Substitutions in a minibinder against a peroxiredoxin

The target is a thioredoxin-dependent peroxiredoxin from Pseudomonadota: MTTLKEKLEAFREDFETNKAPAEALKVMHGATQALRDSGIMEKTIKLGDKMPEFALTNQDGDTVSLSEKLAKGPLVVSFFRGVWCPYCNIELEHLGAAADEIRAAGGDLVVISPQTQQFAQKSHKDRALTCDVLVDAGNAYANELGTVFRLPEDLEKLYAGFGIDMPMYNGDDSWTLPMPLRAVIDTDGVVRYLDINPDYTVRPEVTDTVAVLKSLTATKV

The starting binder has 67 residues: MSPEAQSLKDQLEAQYAAFPAEDDEKYDPKLLKELLNEVAVADLSDEEEAFFHDFLVKFGSLIGDRQ

Backbone model:
């Protein structure tokens, strides 16, 4: 079976070789490099930290909290950028395919973005997800995790030109996004697996995430 | 391509064709924004989504440079 890494790399190589103009790539690569060089990775939540509490609205308008999820088992959390992001959609396909396995192992999965409820619902529908798609309005929760960045003005203009009207998708004018994040939170609220990447084209394998979740539920005999 | 997706494609292509002339009032940035929002909410197949993504990367890069 094709891995998540293979699908993401194939999409990126085709995009960068055959689709994107050189000036667009310069802006996109420059923004990713500036984010790497910004020191943001020193400020993020760390492996072994207590995950901050959340109470966020899902795609249907229902409130979902971390403590309620953790009362039932460990939780896989994945941050993504939005329906407009092809890399996020590839990742959501793989996460969605693993949702039954995660629940059978005694856990659950939530995915989080700054999109409005309308676009959280679209992500849920378009990817045929069975997990909660949570609305992090204004990136308020992601900001507690230290993962939020502002798009540089040249990237903002490029994205707007691509038809990525961030204010429409997220319901505010901030032009901020979370870095991709994948975590496994144990029932004690402690982060047992963490992957954060300033390069939005790179995501960890879902099989690695599931393996960690299974190891947590197996040790509770 | 669905009739809805075909209509969006035709209208976006007309904006793309009008962009280089600028002294032709056929390029309408307010209409373009409305069309982009319609694409964003449309119920598109994976193939239709890929088409619009590729189109807008090419077209939008040119518009972004001028904004």
């Amino acid at each position: 079976m094709t891995t998540l890494k293979e699908k993401l790399e194939a999409f990126r190589e085709d995009f960068e070789t055959n689709k994107a103009p050189a000036e667009a790539l310069k802006v996109m690569h420059g923004a990713t490099q500036a984010l790497r060089d910004s020191g943001i990775m020193e400020k993020t939540i760390k492996l072994g930290d207590k995950m901050p509490e959340f109470a966020l609205t899902n795609q249907d308008g229902d409130t979902v909290s971390l403590s309620e999820k953790l009362a039932k088992g460990p939780l896989v959390v994945s941050f993504f950028r939005g329906v407009w992001c092809p890399y996020c959609n590839i990742e959501l396909e793989h996460l969605g395919a693993a949702a039954d396995e995660i629940r059978a192992a005694g856990g659950d999965l939530v995915v989080i973005s700054p999109q409005t409820q309308q676009f959280a619902q679209k992500s849920h529908k378009d990817r045929a997800l069975t997990c909660d798609v949570l609305v992090d309005a204004g990136n308020a929760y992601a900001n507690e995790l230290g993962t939020v960045f502002r798009l540089p003005e040249d990237l903002e203009k490029l994205y707007a030109g691509f038809g990525i009207d961030m204010p429409m998708y997220n319901g505010d004018d901030s032009w901020t996004l979370p870095m991709p994040l994948r975590a496994v939170i144990d029932t004690d609220g402690v982060v047992r697996y963490l992957d954060i990447n300033p390069d939005y084209t790179v995501r960890p394998e879902v099989t690695d995430t599931v393996a960690v979740l299974k190891s947590l539920t197996a040790t509770k005999v | 391509m669905s009739p809805e997706a075909q209509s969006l494609k035709d209208q976006l292509e007309a904006q793309y064709a009008a962009f280089p002339a600028e002294d032709d009032e056929k390029y309408d940035p307010k209409l373009l924004k409305e069309l982009l929002n319609e694409v964003a909410v449309a119920d598109l197949s994976d193939e239709e989504e890929a088409f619009f993504h590729d189109f807008l990367v090419k077209f939008g890069s040119l518009i972004g440079d001028r904004q």

The site is mostly helical. It combines nonpolar target residues, including F15, P21, V27, L158, F162, M168 and Y169, with charged ones such as K19, E23, K125, R127 and D165. All structures and binding effects here come from computation, and none has been observed experimentally. Each mutant is compared with the template, meaning the best design so far.

1. D54L and L56E remove one acid from binder helix 3 and add another. The starting binder has no reliable placement on the target, so the old contacts are unknown. The pair is predicted to compromise affinity. The mutant cannot be placed reliably either, leaving no structural explanation.

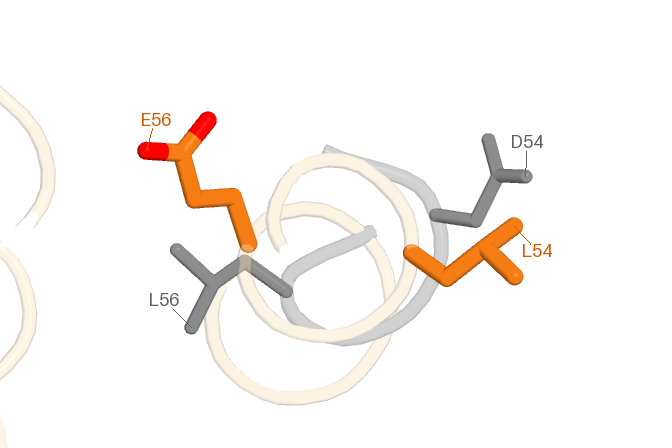
D54L and L56E, with the old binder laid onto the new pose, old side chains gray and new ones orange; target residues, blue elsewhere, are too distant to draw. Only one of the repeated predictions is pictured each time, with dashes for its possible hydrogen bonds; the description keeps to bonds found in a majority of the models.

2. E49W and H53L make two helix 3 positions, again of unknown contacts, hydrophobic. The thing to know about this pair is that it weakens the modelled interaction. The binding mode stays unresolved, and so does the cause.

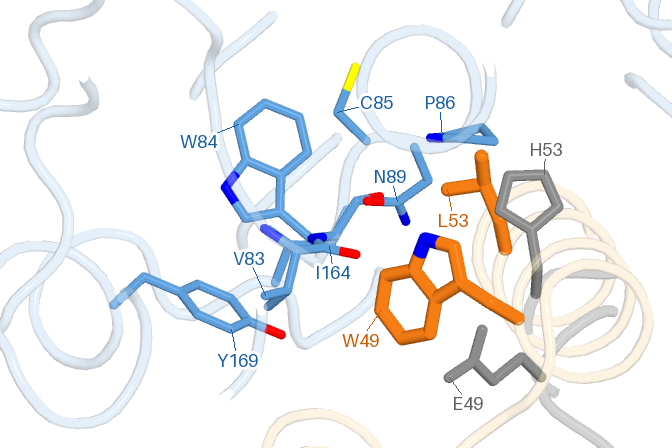
E49W and H53L, with target residues including W84, P86 and Y169.

3. H53M and V57W put methionine and a bulky ring on the same unplaced helix. Predicted binding strength seems lower than for the template. There is still no trustworthy interface to interpret.

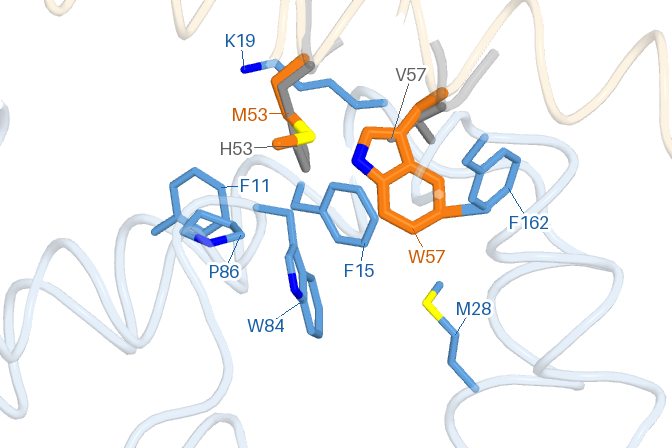
H53M and V57W, with target residues including F15, W84 and F162.

4. G64Y and D65K change the end of helix 3, where the old residues have no assignable partners. Together they greatly boost predicted affinity, and the mutant becomes the template. The binder now takes a defined position, with Y64 against target E23, V27, D154, K157 and L158, while K65 grazes target E23. A ring supplying surface that glycine lacks is the likelier cause, though the two substitutions are not separated.

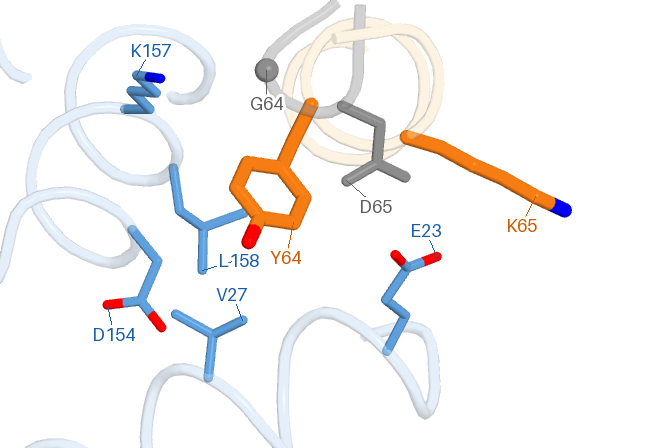
G64Y and D65K, with target E23, V27, D154, K157 and L158.

5. K65H replaces the lysine that grazes target E23. The substitution weakens the computed interaction. Histidine makes the same marginal contact, so packing does not explain the loss. Lysine's positive charge may better suit the neighbouring acid.

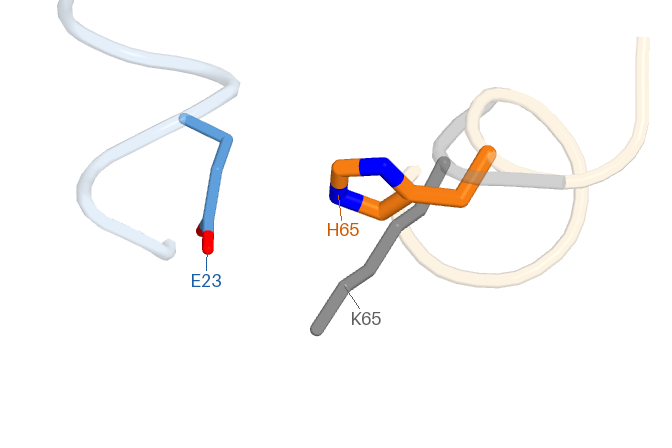
K65H, with target E23.

6. K33Y, in helix 2, replaces a lysine in light contact with target D165. Predicted binding seems far weaker than for the template. The tyrosine finds no lasting partner on the target. Lost attraction to the acid may contribute, but so faint a contact hardly accounts for the size of the drop.

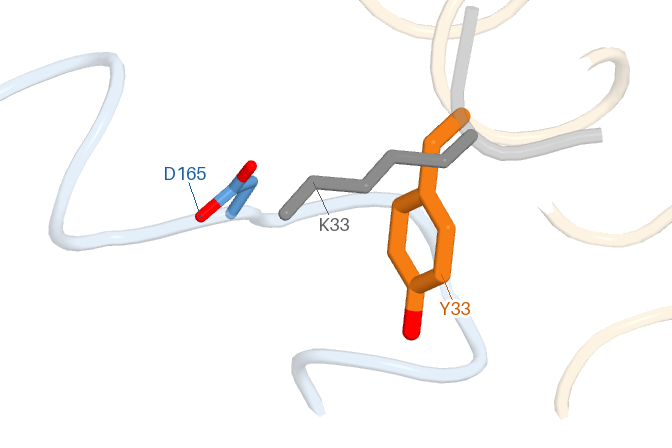
K33Y, with target D165.

7. D43W removes a loop aspartate that forms a salt bridge with target K125 and lies near target D126, while S61I replaces a helix 3 serine resting on target P21. The pair severely compromises predicted affinity. W43 lies against target K125, and I61 adds target A24 and F162. Binder K33 also gains a salt bridge to target D165, and binder K65 settles against target E23. The lost charge pair or crowding at position 61 could outweigh these additions.

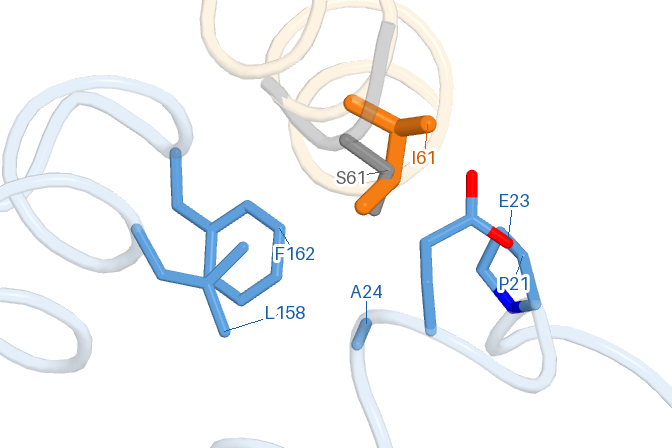
S61I, with target P21, E23, A24, L158 and F162.

8. A40G removes a helix 2 methyl group seated on target M168 and Y169, and A42I enlarges a loop residue whose backbone hydrogen-bonds to target K122. The point here is that the modelled interaction weakens greatly. I42 keeps the hydrogen bond, but G40 only brushes target F119, K122 and Y169, and binder H53 loses target P86. Lost packing and glycine's poor helix propensity are plausible causes, although isoleucine may share the blame.

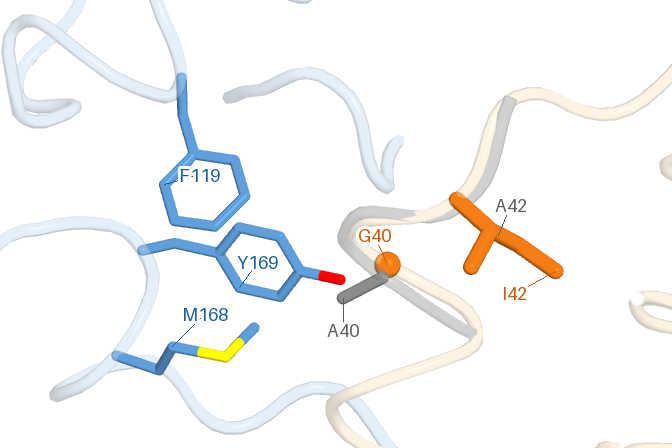
A40G and A42I, with target F119, M168 and Y169.

9. L36K replaces a helix 2 leucine lying against target G163. Predicted binding strength seems higher than for the template, and the substitution is carried forward. Lysine keeps that contact and hydrogen-bonds to the backbone of target A160 and G161, while binder K65 closes on target E23. The backbone partners end a target helix, where exposed carbonyls probably welcome an ammonium group.

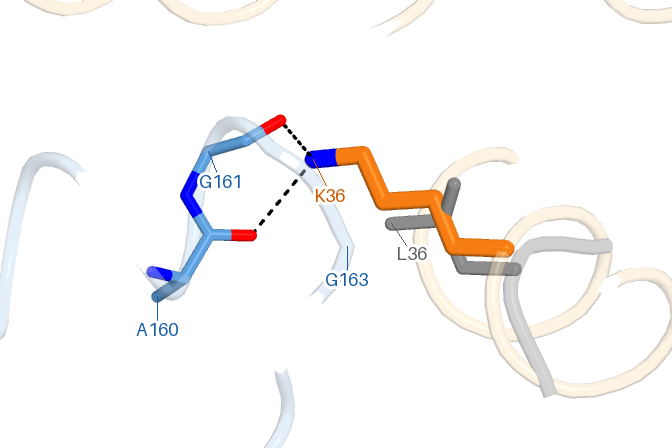
L36K, with target A160, G161 and G163.

10. H53R and L56P alter helix 3, where the histidine touches target F15 and P86 and the leucine touches target F162. The pair sharply compromises computed affinity. The binder no longer has a dependable position. Proline likely disrupts the helix, and arginine may fit poorly among nonpolar neighbours, but their effects cannot be told apart.

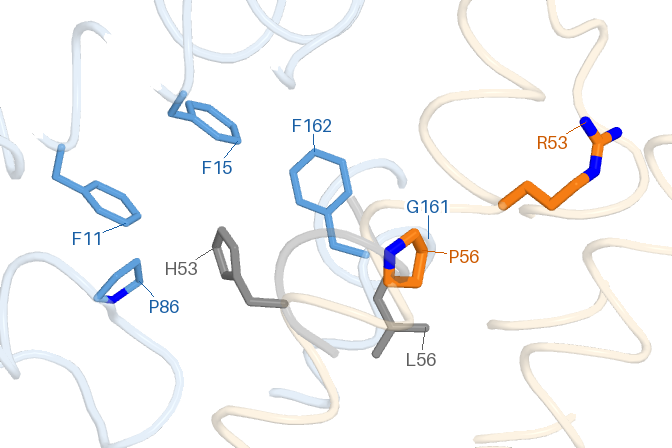
H53R and L56P, with target F11, F15, P86, G161 and F162.

11. K36R replaces the lysine bonded to target A160 and G161, and F55L changes a helix 3 residue with no persistent target contact. What matters about this pair is that it greatly weakens the predicted interaction. Arginine retains target G161 and G163 but loses the bond to A160. Binder L56 and V57 also lose target F162 and A20, respectively. Arginine may fit the helix end less well, or binder F55 may be needed to brace helix 3.

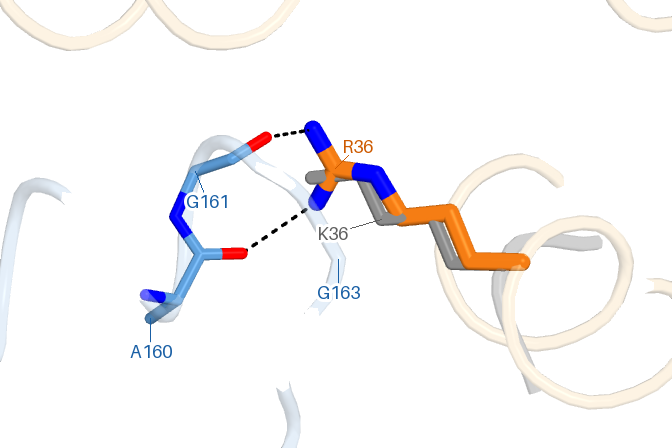
K36R, with target A160, G161 and G163.

12. P20V changes a helix 1 residue outside the interface, and N37Q lengthens a helix 2 amide that touches target M168. Modelled binding seems stronger than for the template, and both substitutions are kept. Q37 retains that contact and gains a hydrogen bond to target D165, presumably through its extra reach. V20 stays off the target, but a contribution through the binder's fold cannot be excluded.

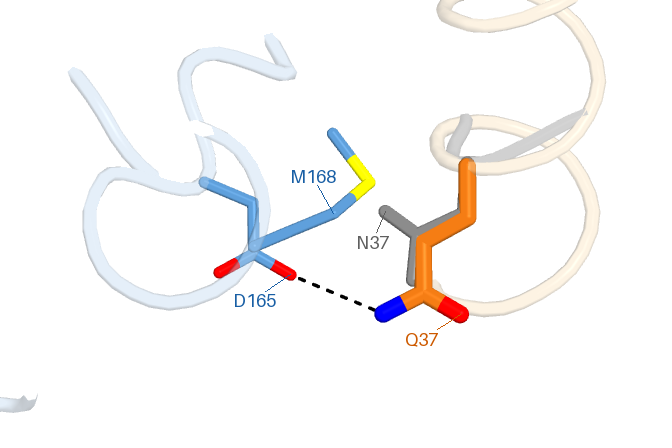
N37Q, with target D165 and M168.

13. S61W puts a large ring in place of the serine on target P21. The substitution badly compromises predicted affinity. Tryptophan reaches target P21, E23, A24 and L158, while binder V57 loses target A20. The added bulk probably nudges helix 3 out of its seat, which would also fit the mutant containing S61I.

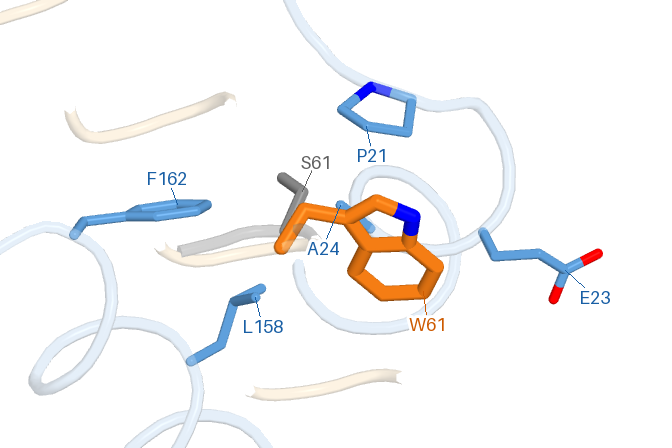
S61W, with target P21, E23, A24, L158 and F162.

14. D46N neutralizes a helix 3 aspartate that has no regular target partner. It leaves the computed interaction essentially alone, and the template stands. Asparagine only skims target R127, suggesting a peripheral position.

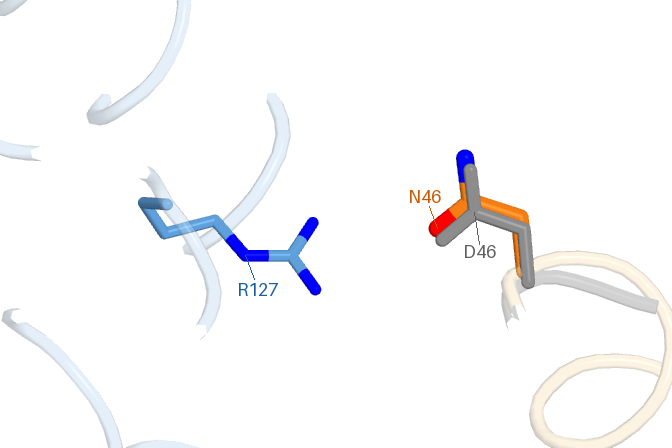
D46N, with target R127.

15. A40L enlarges the alanine on target M168 and Y169, and K65Y replaces the lysine against target E23. Expected binding strength is far lower than for the template. The complex loses its defined arrangement, so no new contacts can be read. Leucine may overfill a tight space, and losing the charge at position 65 may add to the cost.

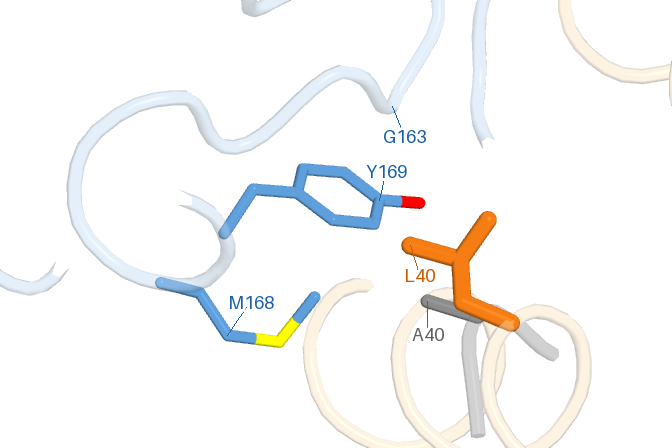
A40L, with target G163, M168 and Y169.

16. A42H changes the loop residue whose backbone bonds to target K122, and S61L replaces the serine on target P21. The pair heavily compromises modelled affinity. The binder's placement again becomes uncertain. Crowding at position 61 would agree with the isoleucine and tryptophan mutants, though histidine's part is unknown.

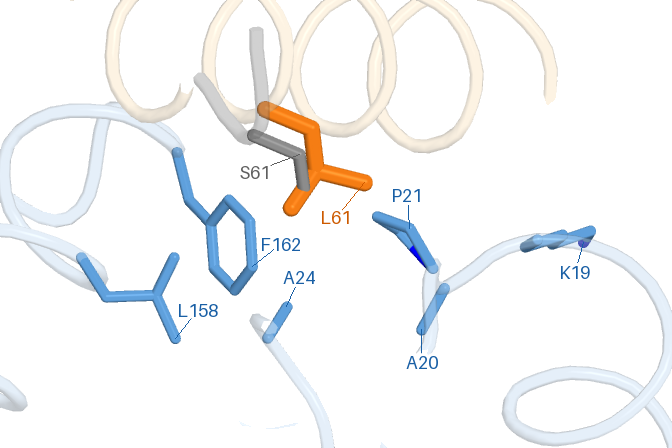
S61L, with target residues including P21, A24, L158 and F162.

17. D43E lengthens the acid paired with target K125, and H53F replaces the histidine on target F15. Predicted binding strength seems about level with the template, so neither is kept. E43 preserves the salt bridge without the close approach to target D126, and F53 touches target F11, F15 and P86. Both look like conservative exchanges, although opposing effects could cancel.

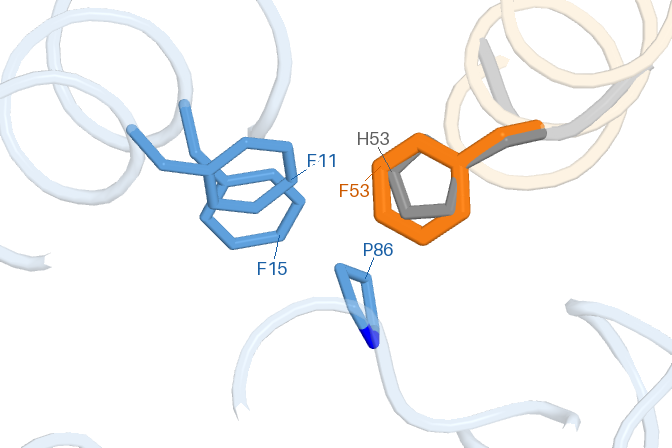
H53F, with target F11, F15 and P86.

The best design overall is mutant 12, which carries P20V, L36K, N37Q, G64Y and D65K and is predicted to bind far better than the start, with a well-defined interface: MSPEAQSLKDQLEAQYAAFVAEDDEKYDPKLLKELKQEVAVADLSDEEEAFFHDFLVKFGSLIYKRQ

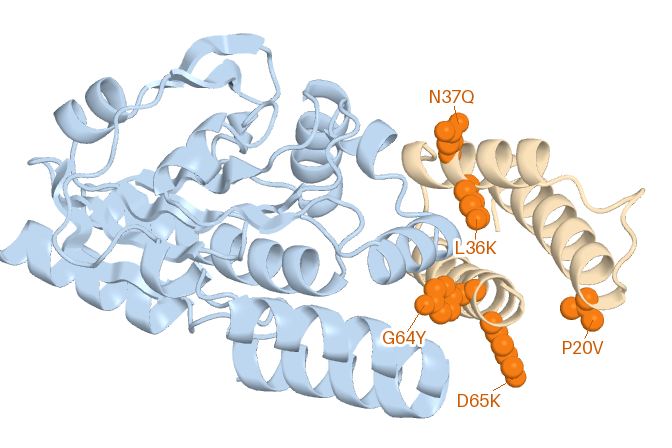
The final complex, with the target pale blue, the binder pale orange and side chains that differ from the start as orange spheres.

Against this target, the predictions favor a binder that engages through helices 2 and 3 and the loop between them. On helix 3, they favor an aromatic Y64 against target V27 and L158, with K65 beside target E23. Nonpolar binder L56 and V57 cover target F162, and position 53 appears to accept histidine or phenylalanine against target F15. Binder E49 and D54 form salt bridges with target R127 and K19, respectively.

On helix 2, the predictions favor long polar side chains: K36 for the backbone of target A160 and G161, and Q37 and K33 near target D165. Small binder A40 sits on target M168 and Y169, and binder V41 on target F119. The loop supplies a backbone hydrogen bond to target K122 and an acid at position 43 for target K125.

The predictions argue against bulk at binder position 61 and against giving up the lysines at 33 and 65. On the less direct evidence of paired substitutions, they also disfavor glycine or leucine at 40 and proline within helix 3. Touching more target residues does not by itself improve predicted binding, particularly when an existing contact is lost in exchange.